# Mutating a nanobody against a bacterial nucleotidyl transferase domain protein

The target is a bacterial polymerase nucleotidyl transferase domain-containing protein.

Target sequence: MADDAVIKRLKAMNHQLNKDFGVSKIGIFGSYARGNYDKDSDLDVLIEFDRPVNLFEFSRLKTFLTNQLGIQVDLVTPGALKPLIKDKILKSVSYI

Starting nanobody binder, numbered sequentially along the chain: EVQLVESGGGLVQAGGSLRLSCVASGIIVSDHTLAWYRQPPGNERDWVATIRPGNTQYADSVKGRFTVSRDNAKNTLYLQMNSLEPEDTATYYCWDLDDDIWGQGTLVTVSS

A model of the two together, with the target as the first chain:
Amino acid sequence: MADDAVIKRLKAMNHQLNKDFGVSKIGIFGSYARGNYDKDSDLDVLIEFDRPVNLFEFSRLKTFLTNQLGIQVDLVTPGALKPLIKDKILKSVSYI
Amino acid sequence: EVQLVESGGGLVQAGGSLRLSCVASGIIVSDHTLAWYRQPPGNERDWVATIRPGNTQYADSVKGRFTVSRDNAKNTLYLQMNSLEPEDTATYYCWDLDDDIWGQGTLVTVSS
Repeated sequence: MADDAVIKRLKAMNHQLNKDFGVSKIGIFGSYARGNYDKDSDLDVLIEFDRPVNLFEFSRLKTFLTNQLGIQVDLVTPGALKPLIKDKILKSVSYI
Repeated sequence: EVQLVESGGGLVQAGGSLRLSCVASGIIVSDHTLAWYRQPPGNERDWVATIRPGNTQYADSVKGRFTVSRDNAKNTLYLQMNSLEPEDTATYYCWDLDDDIWGQGTLVTVSS
């Protein structure tokens, strides 16, 4: 997983994601993070911002990541997670 | 040196079909993550589909109409495009994600 091409490409974008989109923290979770990647699985990305971000900017980031990584990206923030699911996700997330 | 050469683009009427080829050298296509992207006139390059060992994914806009495949004997990646729409008009590129190498592109024009 650490040497996965998608992961390596995502890591290389850390500075750009902060500068252009306000991203302060980024991690992956779900089936991709566990190495159980099937045909139709989205890349599940947990993301935190260092400034407020509206729905248009959030959607723009999702599209940008999908295009840069060649995989369908599902973005979530910790604040958008229901309490029960949040604990499960935070225990399994692999921060970049 | 890794090289990707696309071909098969052209003019096709809406509802028609076209198959694009991407011939690879310097890599073995079955061992690499390869993708198709397209750049509509005056727009940014958009993801179309990705094929990796054991996995293939498609953008929602092309699901059910486009199919990615490869021919290992010819070291070639294919994009079969069916039920083409004018919105599919673009320059199509293949991309080797592992090496970050792009082809030169092949133009597809879909007329109404």

All structures and mutation effects here are computed predictions, not measurements.

## Mutant 1

Problem: Is predicted binding lower or higher after the binder's CDR2 mutations p.Gly54Arg and p.Asn55Arg?

Solution: Higher. The starting binder has no reliable placement, whereas this mutant settles against an acidic target loop. Arg54 forms salt bridges with the target's Asp38 and Asp40, and Arg55 with Asp42. Both also pack against and hydrogen-bond to Asp40. Complementary charge probably helps, though neither mutation is isolated. This becomes the current lead.

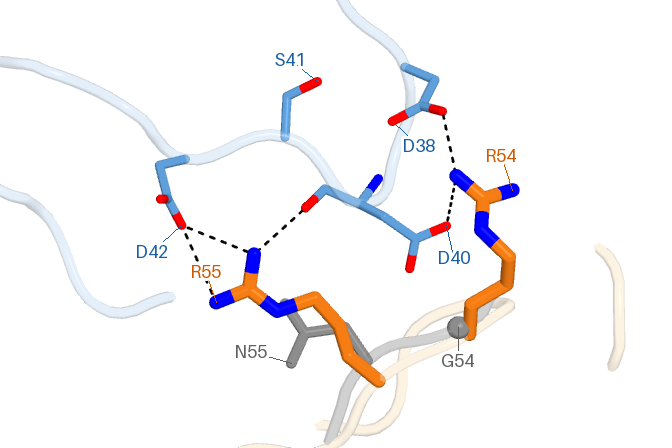
The p.Gly54Arg and p.Asn55Arg sites near target Asp38, Asp40 and Asp42, with old side chains gray, new ones orange and target residues blue. These views use one predicted model apiece and draw its polar contacts as dashes; the text follows the consensus of the predictions, so the two can differ.

## Mutant 2

Problem: Are p.Arg55Asn and p.Gln57Thr, in CDR2, predicted to harm or help the complex?

Solution: They harm it greatly, leaving no dependable pose. In the current lead, Arg55 pairs with the target's Asp42, while Gln57 packs against and hydrogen-bonds to its Gln72. Shorter, neutral replacements may lack the charge or reach for these contacts.

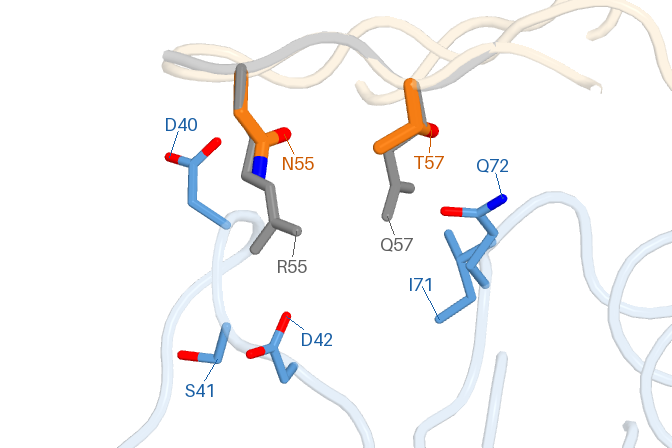
The p.Arg55Asn and p.Gln57Thr sites with target Asp40, Asp42 and Gln72.

## Mutant 3

Problem: Quick question: does p.Arg52Met in CDR2 improve predicted binding?

Solution: No, it is far worse, and the binder's placement becomes uncertain. Arg52 hydrogen-bonds to the backbone of the target's Lys39 and Ser41 and rests against Asp40 and Ile71. Methionine is long but uncharged, so packing alone seems insufficient beside this acidic loop.

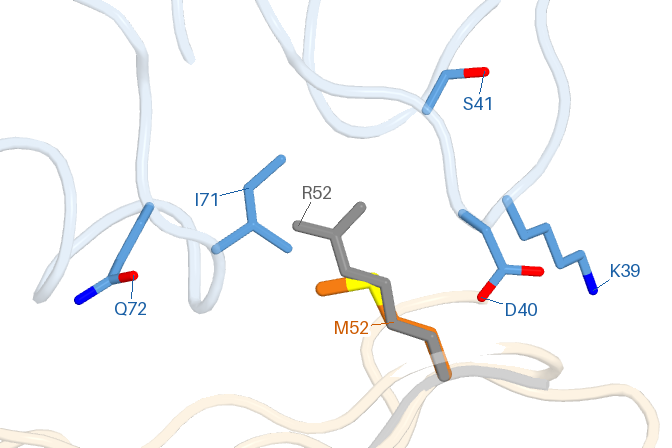
The p.Arg52Met site with target Lys39, Asp40, Ser41 and Ile71.

## Mutant 4

Problem: Is modelled binding lower or higher after p.Arg52Phe?

Solution: Much lower, again without a trustworthy pose. A ring might suit the target's Ile71, but it supplies neither arginine's charge nor its hydrogen bonds to the loop backbone.

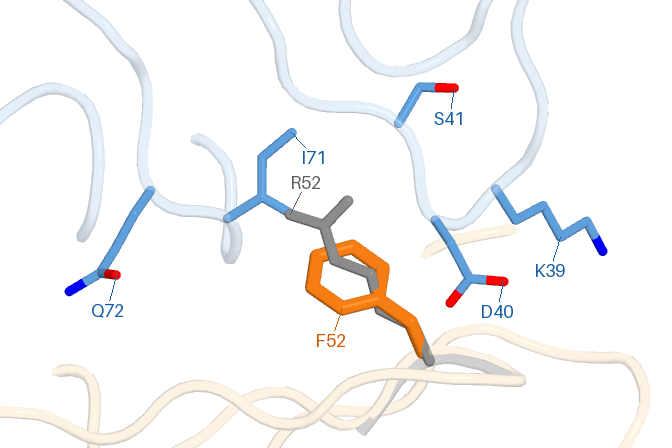
The p.Arg52Phe site with target Lys39, Asp40, Ser41 and Ile71.

## Mutant 5

Problem: Are p.His32Phe in CDR1 and p.Asp98Gln in CDR3 expected to be harmful or helpful?

Solution: Very harmful, with no clear docking position. His32 only grazes the target's Lys39, whereas Asp98 forms a salt bridge with it. Losing that charge is a plausible cause, but the new ring could contribute too.

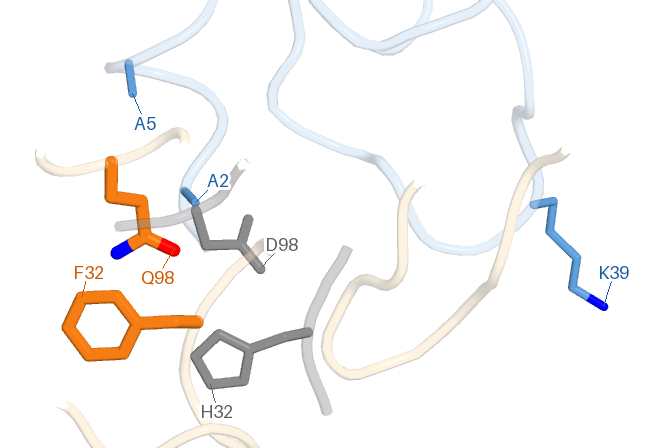
The p.His32Phe and p.Asp98Gln sites with target Ala2, Ala5 and Lys39.

## Mutant 6

Problem: Do p.Arg52Lys and p.Tyr58Met, in CDR2, make the binder bind better in the prediction?

Solution: Yes, and both join the current lead. Lys52 gives up arginine's hydrogen bonds but keeps its positive charge and its packing on the target's Asp40 and Ile71. Met58, like the tyrosine, just brushes target Gln72.

Nearby, the binder's Arg55 gains a backbone hydrogen bond to Asp40, and its Gln57 now bonds to the backbone of Gln72 instead of the side chain. CDR2 may sit better, though the credit cannot be divided.

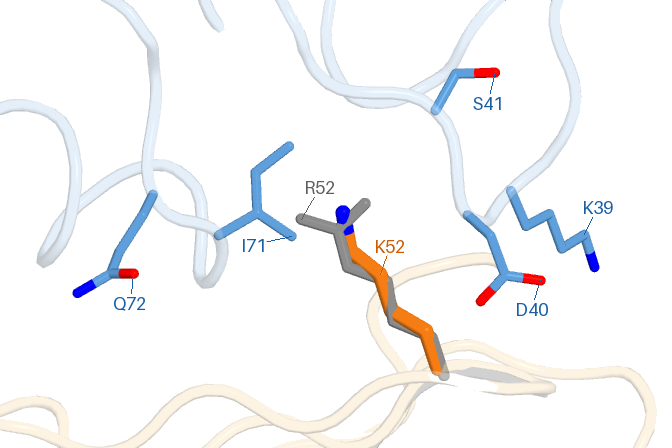
The p.Arg52Lys site with target Lys39, Asp40, Ser41 and Ile71.

## Mutant 7

Problem: Is predicted binding lower or higher after p.Thr33Ile in CDR1?

Solution: Higher, so Ile33 is kept. Threonine makes only glancing contact with the target's Lys39 and Ile71. Isoleucine packs against Lys39, probably along its hydrocarbon stem. The gain comes even though the binder's Asp98 stops packing on Lys39 and its Asp100 loses a salt bridge to target Arg9.

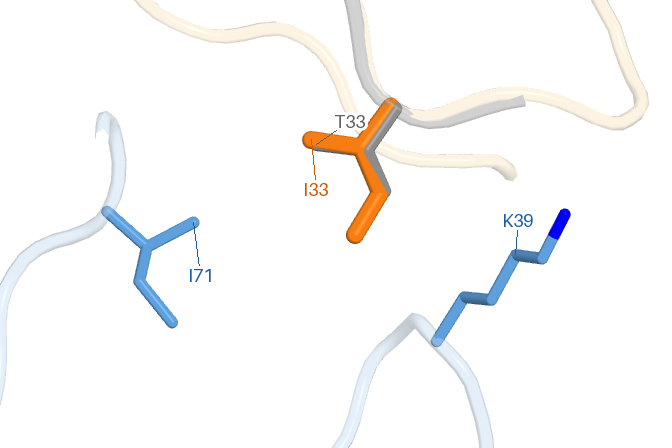
The p.Thr33Ile site with target Lys39 and Ile71.

## Mutant 8

Problem: Is p.His32Leu in CDR1 predicted to be harmful or helpful?

Solution: Helpful, and it enters the current lead. Both histidine and leucine merely skim the target's Lys39, so the contacts do not explain the gain.

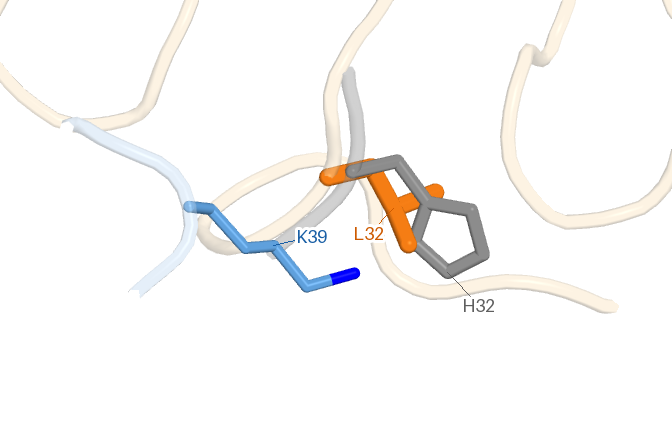
The p.His32Leu site with target Lys39.

## Mutant 9

Problem: Do p.Leu32Tyr in CDR1 and p.Thr50Gln in CDR2 improve modelled binding?

Solution: No, it falls sharply and no convincing pose remains. Leu32 has little target contact, but Thr50 hydrogen-bonds to the backbone of the target's Gly70. Glutamine may be too long for that spot, or tyrosine too bulky at 32.

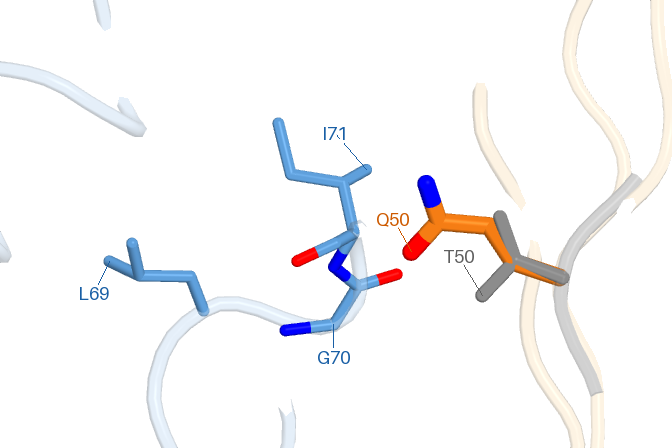
The p.Thr50Gln site with target Leu69, Gly70 and Ile71.

## Mutant 10

Problem: Is expected binding lower or higher after p.Asp98Asn in CDR3?

Solution: Far lower, with the binder no longer reliably placed. Asparagine is about the size of aspartate but cannot form its salt bridge to the target's Lys39. This single mutation suggests that the negative charge itself matters.

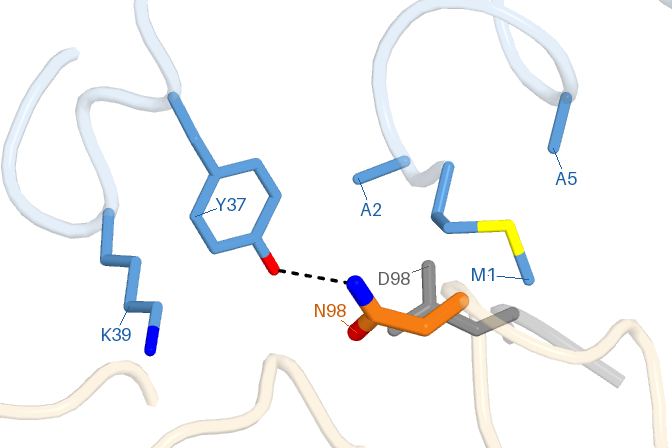
The p.Asp98Asn site with target Ala2, Ala5 and Lys39.

## Mutant 11

Problem: Is p.Ile33Phe in CDR1 harmful or helpful to the predicted complex?

Solution: Strongly harmful. Phenylalanine still packs against the target's Lys39, while the binder's Leu97 loses its packing on target Val6. The ring may be too large and shift its neighbors, but the contacts hardly account for so large a drop.

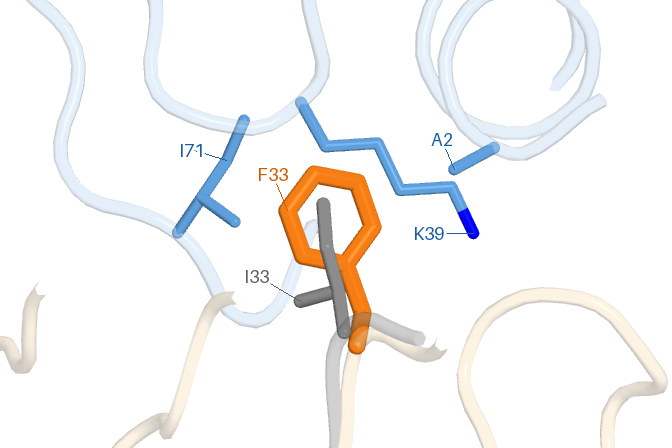
The p.Ile33Phe site with target Ala2, Lys39 and Ile71.

## Mutant 12

Problem: Quick question: does p.Arg54Lys in CDR2 raise predicted binding?

Solution: No, it stays about the same, and Arg54 remains. Lysine loses the salt bridges to the target's Asp38 and Asp40 but keeps the packing and backbone hydrogen bond with Asp40. Those salt bridges appear dispensable, at least while the position stays positive.

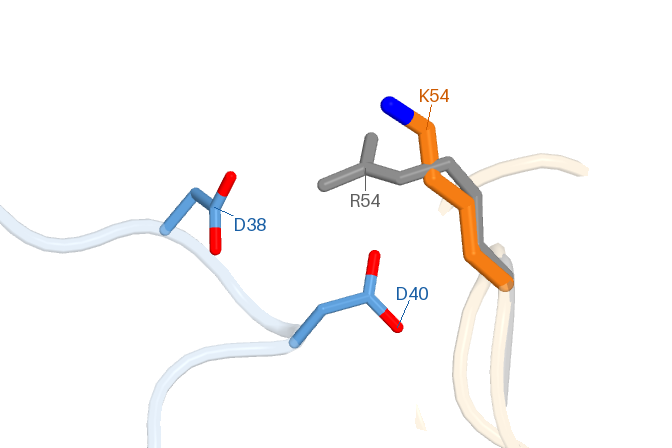
The p.Arg54Lys site with target Asp38 and Asp40.

## Mutant 13

Problem: Is computed binding lower or higher after p.Val29Ile in CDR1 and p.Asp98Glu in CDR3?

Solution: Higher, and both carry forward. Position 29 has no consistent target contact before or after. Glu98 keeps the salt bridge to the target's Lys39 and adds packing against it, although the binder's Leu97 loses its packing on target Val6. Glutamate's extra reach may help, but an indirect effect of Ile29 is possible.

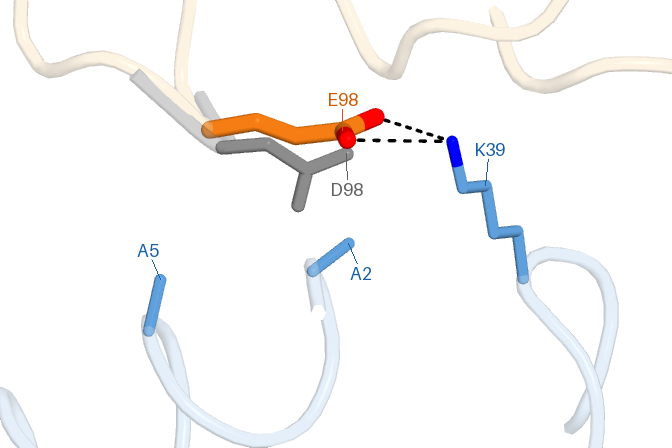
The p.Asp98Glu site with target Ala2, Ala5 and Lys39.

## Mutant 14

Problem: Is p.Arg55Asp in CDR2 expected to harm or help the complex?

Solution: It does great harm. The salt bridge to the target's Asp42 and the packing on Asp40 disappear, leaving only a backbone hydrogen bond to Asp40. The target's aspartates probably also repel the new negative charge.

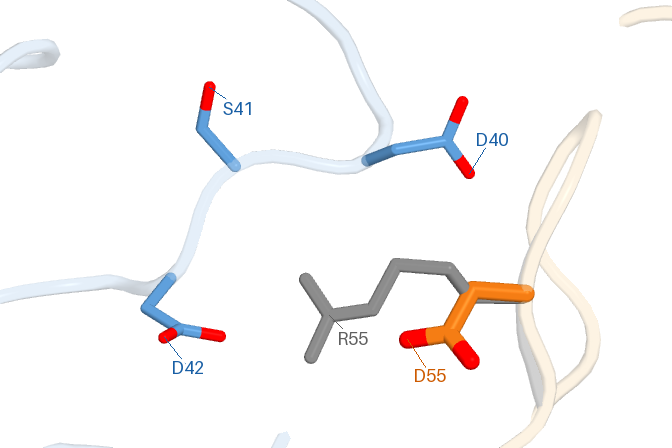
The p.Arg55Asp site with target Asp40, Ser41 and Asp42.

## Mutant 15

Problem: Does p.Leu32Met in CDR1 make predicted binding better?

Solution: No, it is essentially unchanged, so Leu32 stays. Both nonpolar side chains only graze the target's Lys39, and this peripheral position seems to accept either.

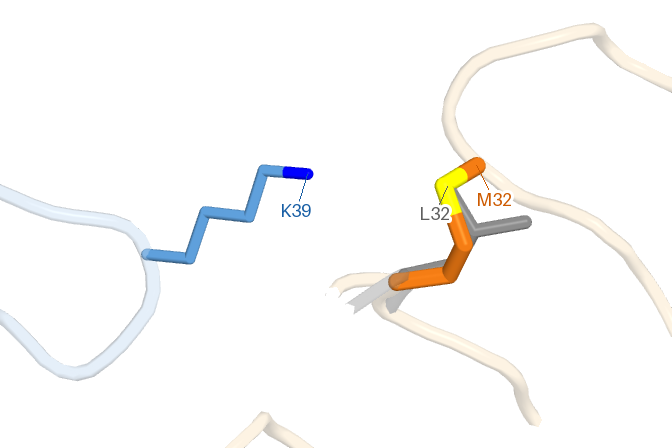
The p.Leu32Met site with target Lys39.

## Mutant 16

Problem: Is modelled binding lower or higher after p.Lys52Arg in CDR2 and p.Glu98Asp in CDR3?

Solution: Lower. Arg52 regains its hydrogen bonds to the backbone of the target's Lys39 and Ser41. Asp98 keeps the salt bridge to Lys39 but no longer packs against it. The binder's Arg55 loses its packing and a hydrogen bond at target Asp40, and its Gln57 loses its bond to the target's Gln72 backbone. Bonds gained at one position can apparently be outweighed elsewhere, though either mutation could be responsible.

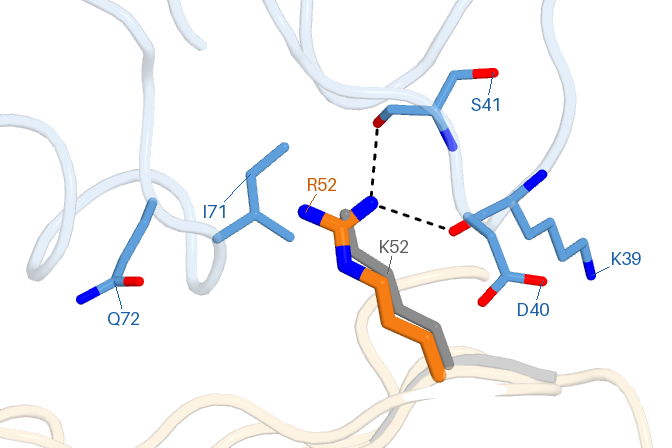
The p.Lys52Arg site with target Lys39, Asp40, Ser41 and Ile71.

## Mutant 17

Problem: Is p.Arg55Tyr in CDR2 predicted to be harmful or helpful?

Solution: Severely harmful, with no settled pose. Tyrosine can pack and hydrogen-bond, but it cannot replace arginine's salt bridge to the target's Asp42. Together with the aspartate and asparagine mutants, this points to a need for positive charge.

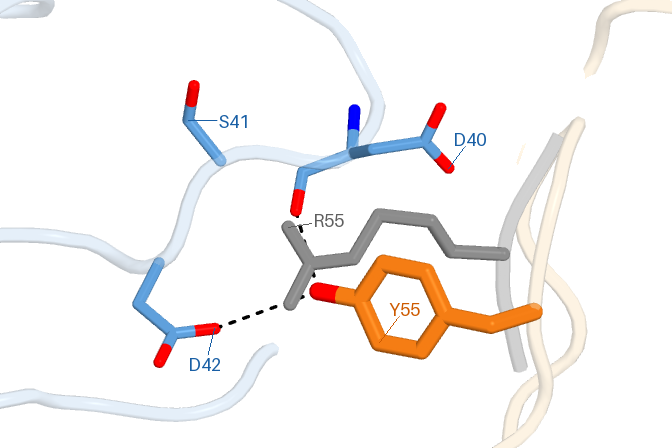
The p.Arg55Tyr site with target Asp40, Ser41 and Asp42.

## Mutant 18

Problem: Do p.Asp31Met in CDR1 and p.Lys52Tyr in CDR2 improve expected binding?

Solution: No, it is far worse, and the placement becomes unreliable. Asp31 makes a backbone hydrogen bond with the target's Lys39, and Lys52 lies against its Asp40 and Ile71. Tyrosine removes the charge at 52, as methionine and phenylalanine did, but Met31 may share the blame.

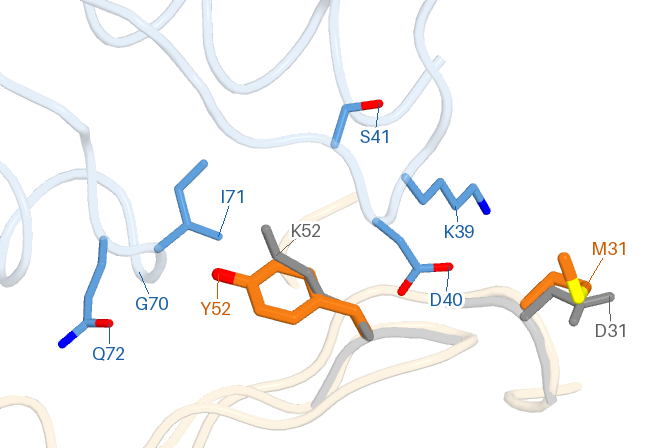
The p.Asp31Met and p.Lys52Tyr sites with target Lys39, Asp40 and Ile71.

## What does this target want from a binder?

The best design is mutant 13, which has a confidently modelled interface and far better predicted binding than the start. It carries p.Val29Ile, p.His32Leu, p.Thr33Ile, p.Arg52Lys, p.Gly54Arg, p.Asn55Arg, p.Tyr58Met and p.Asp98Glu.

Final sequence: EVQLVESGGGLVQAGGSLRLSCVASGIIISDLILAWYRQPPGNERDWVATIKPRRTQMADSVKGRFTVSRDNAKNTLYLQMNSLEPEDTATYYCWDLEDDIWGQGTLVTVSS

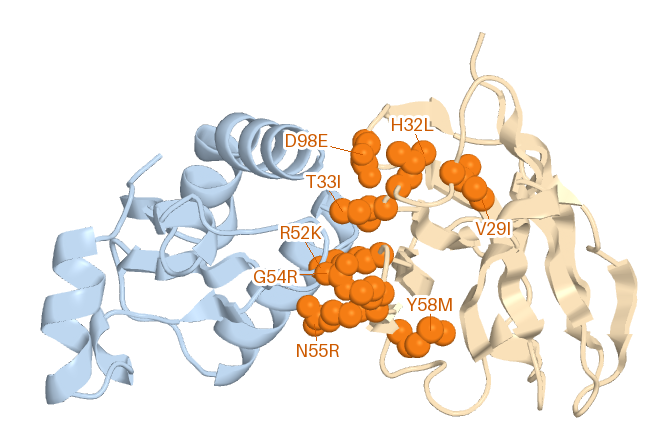
The whole final complex, with the target pale blue, the binder pale orange and the changed side chains as orange spheres.

The predictions favor positive CDR2 side chains facing the target loop around Asp40 and Asp42: lysine at 52, arginine or lysine at 54, and arginine at 55. Around the target's Lys39, they favor an acid at binder position 98, glutamate in the best design, and isoleucine at 33. Leucine or methionine suits position 32.

The binder's Thr50 and Gln57 hydrogen-bond to the backbone of target Gly70 and Gln72, and are changed only within losing pairs. Its framework residues Tyr37, Arg45 and Trp47 meet the target around Asn67, while its Trp95 and Leu97 contact target Arg9. These last five positions are never varied, so their preferences are unknown.

The predictions disfavor removing the charge at 52, 55 or 98, reversing it at 55, and placing phenylalanine at 33. Aromatic rings at 32 are also suspect, though they appear only alongside other mutations.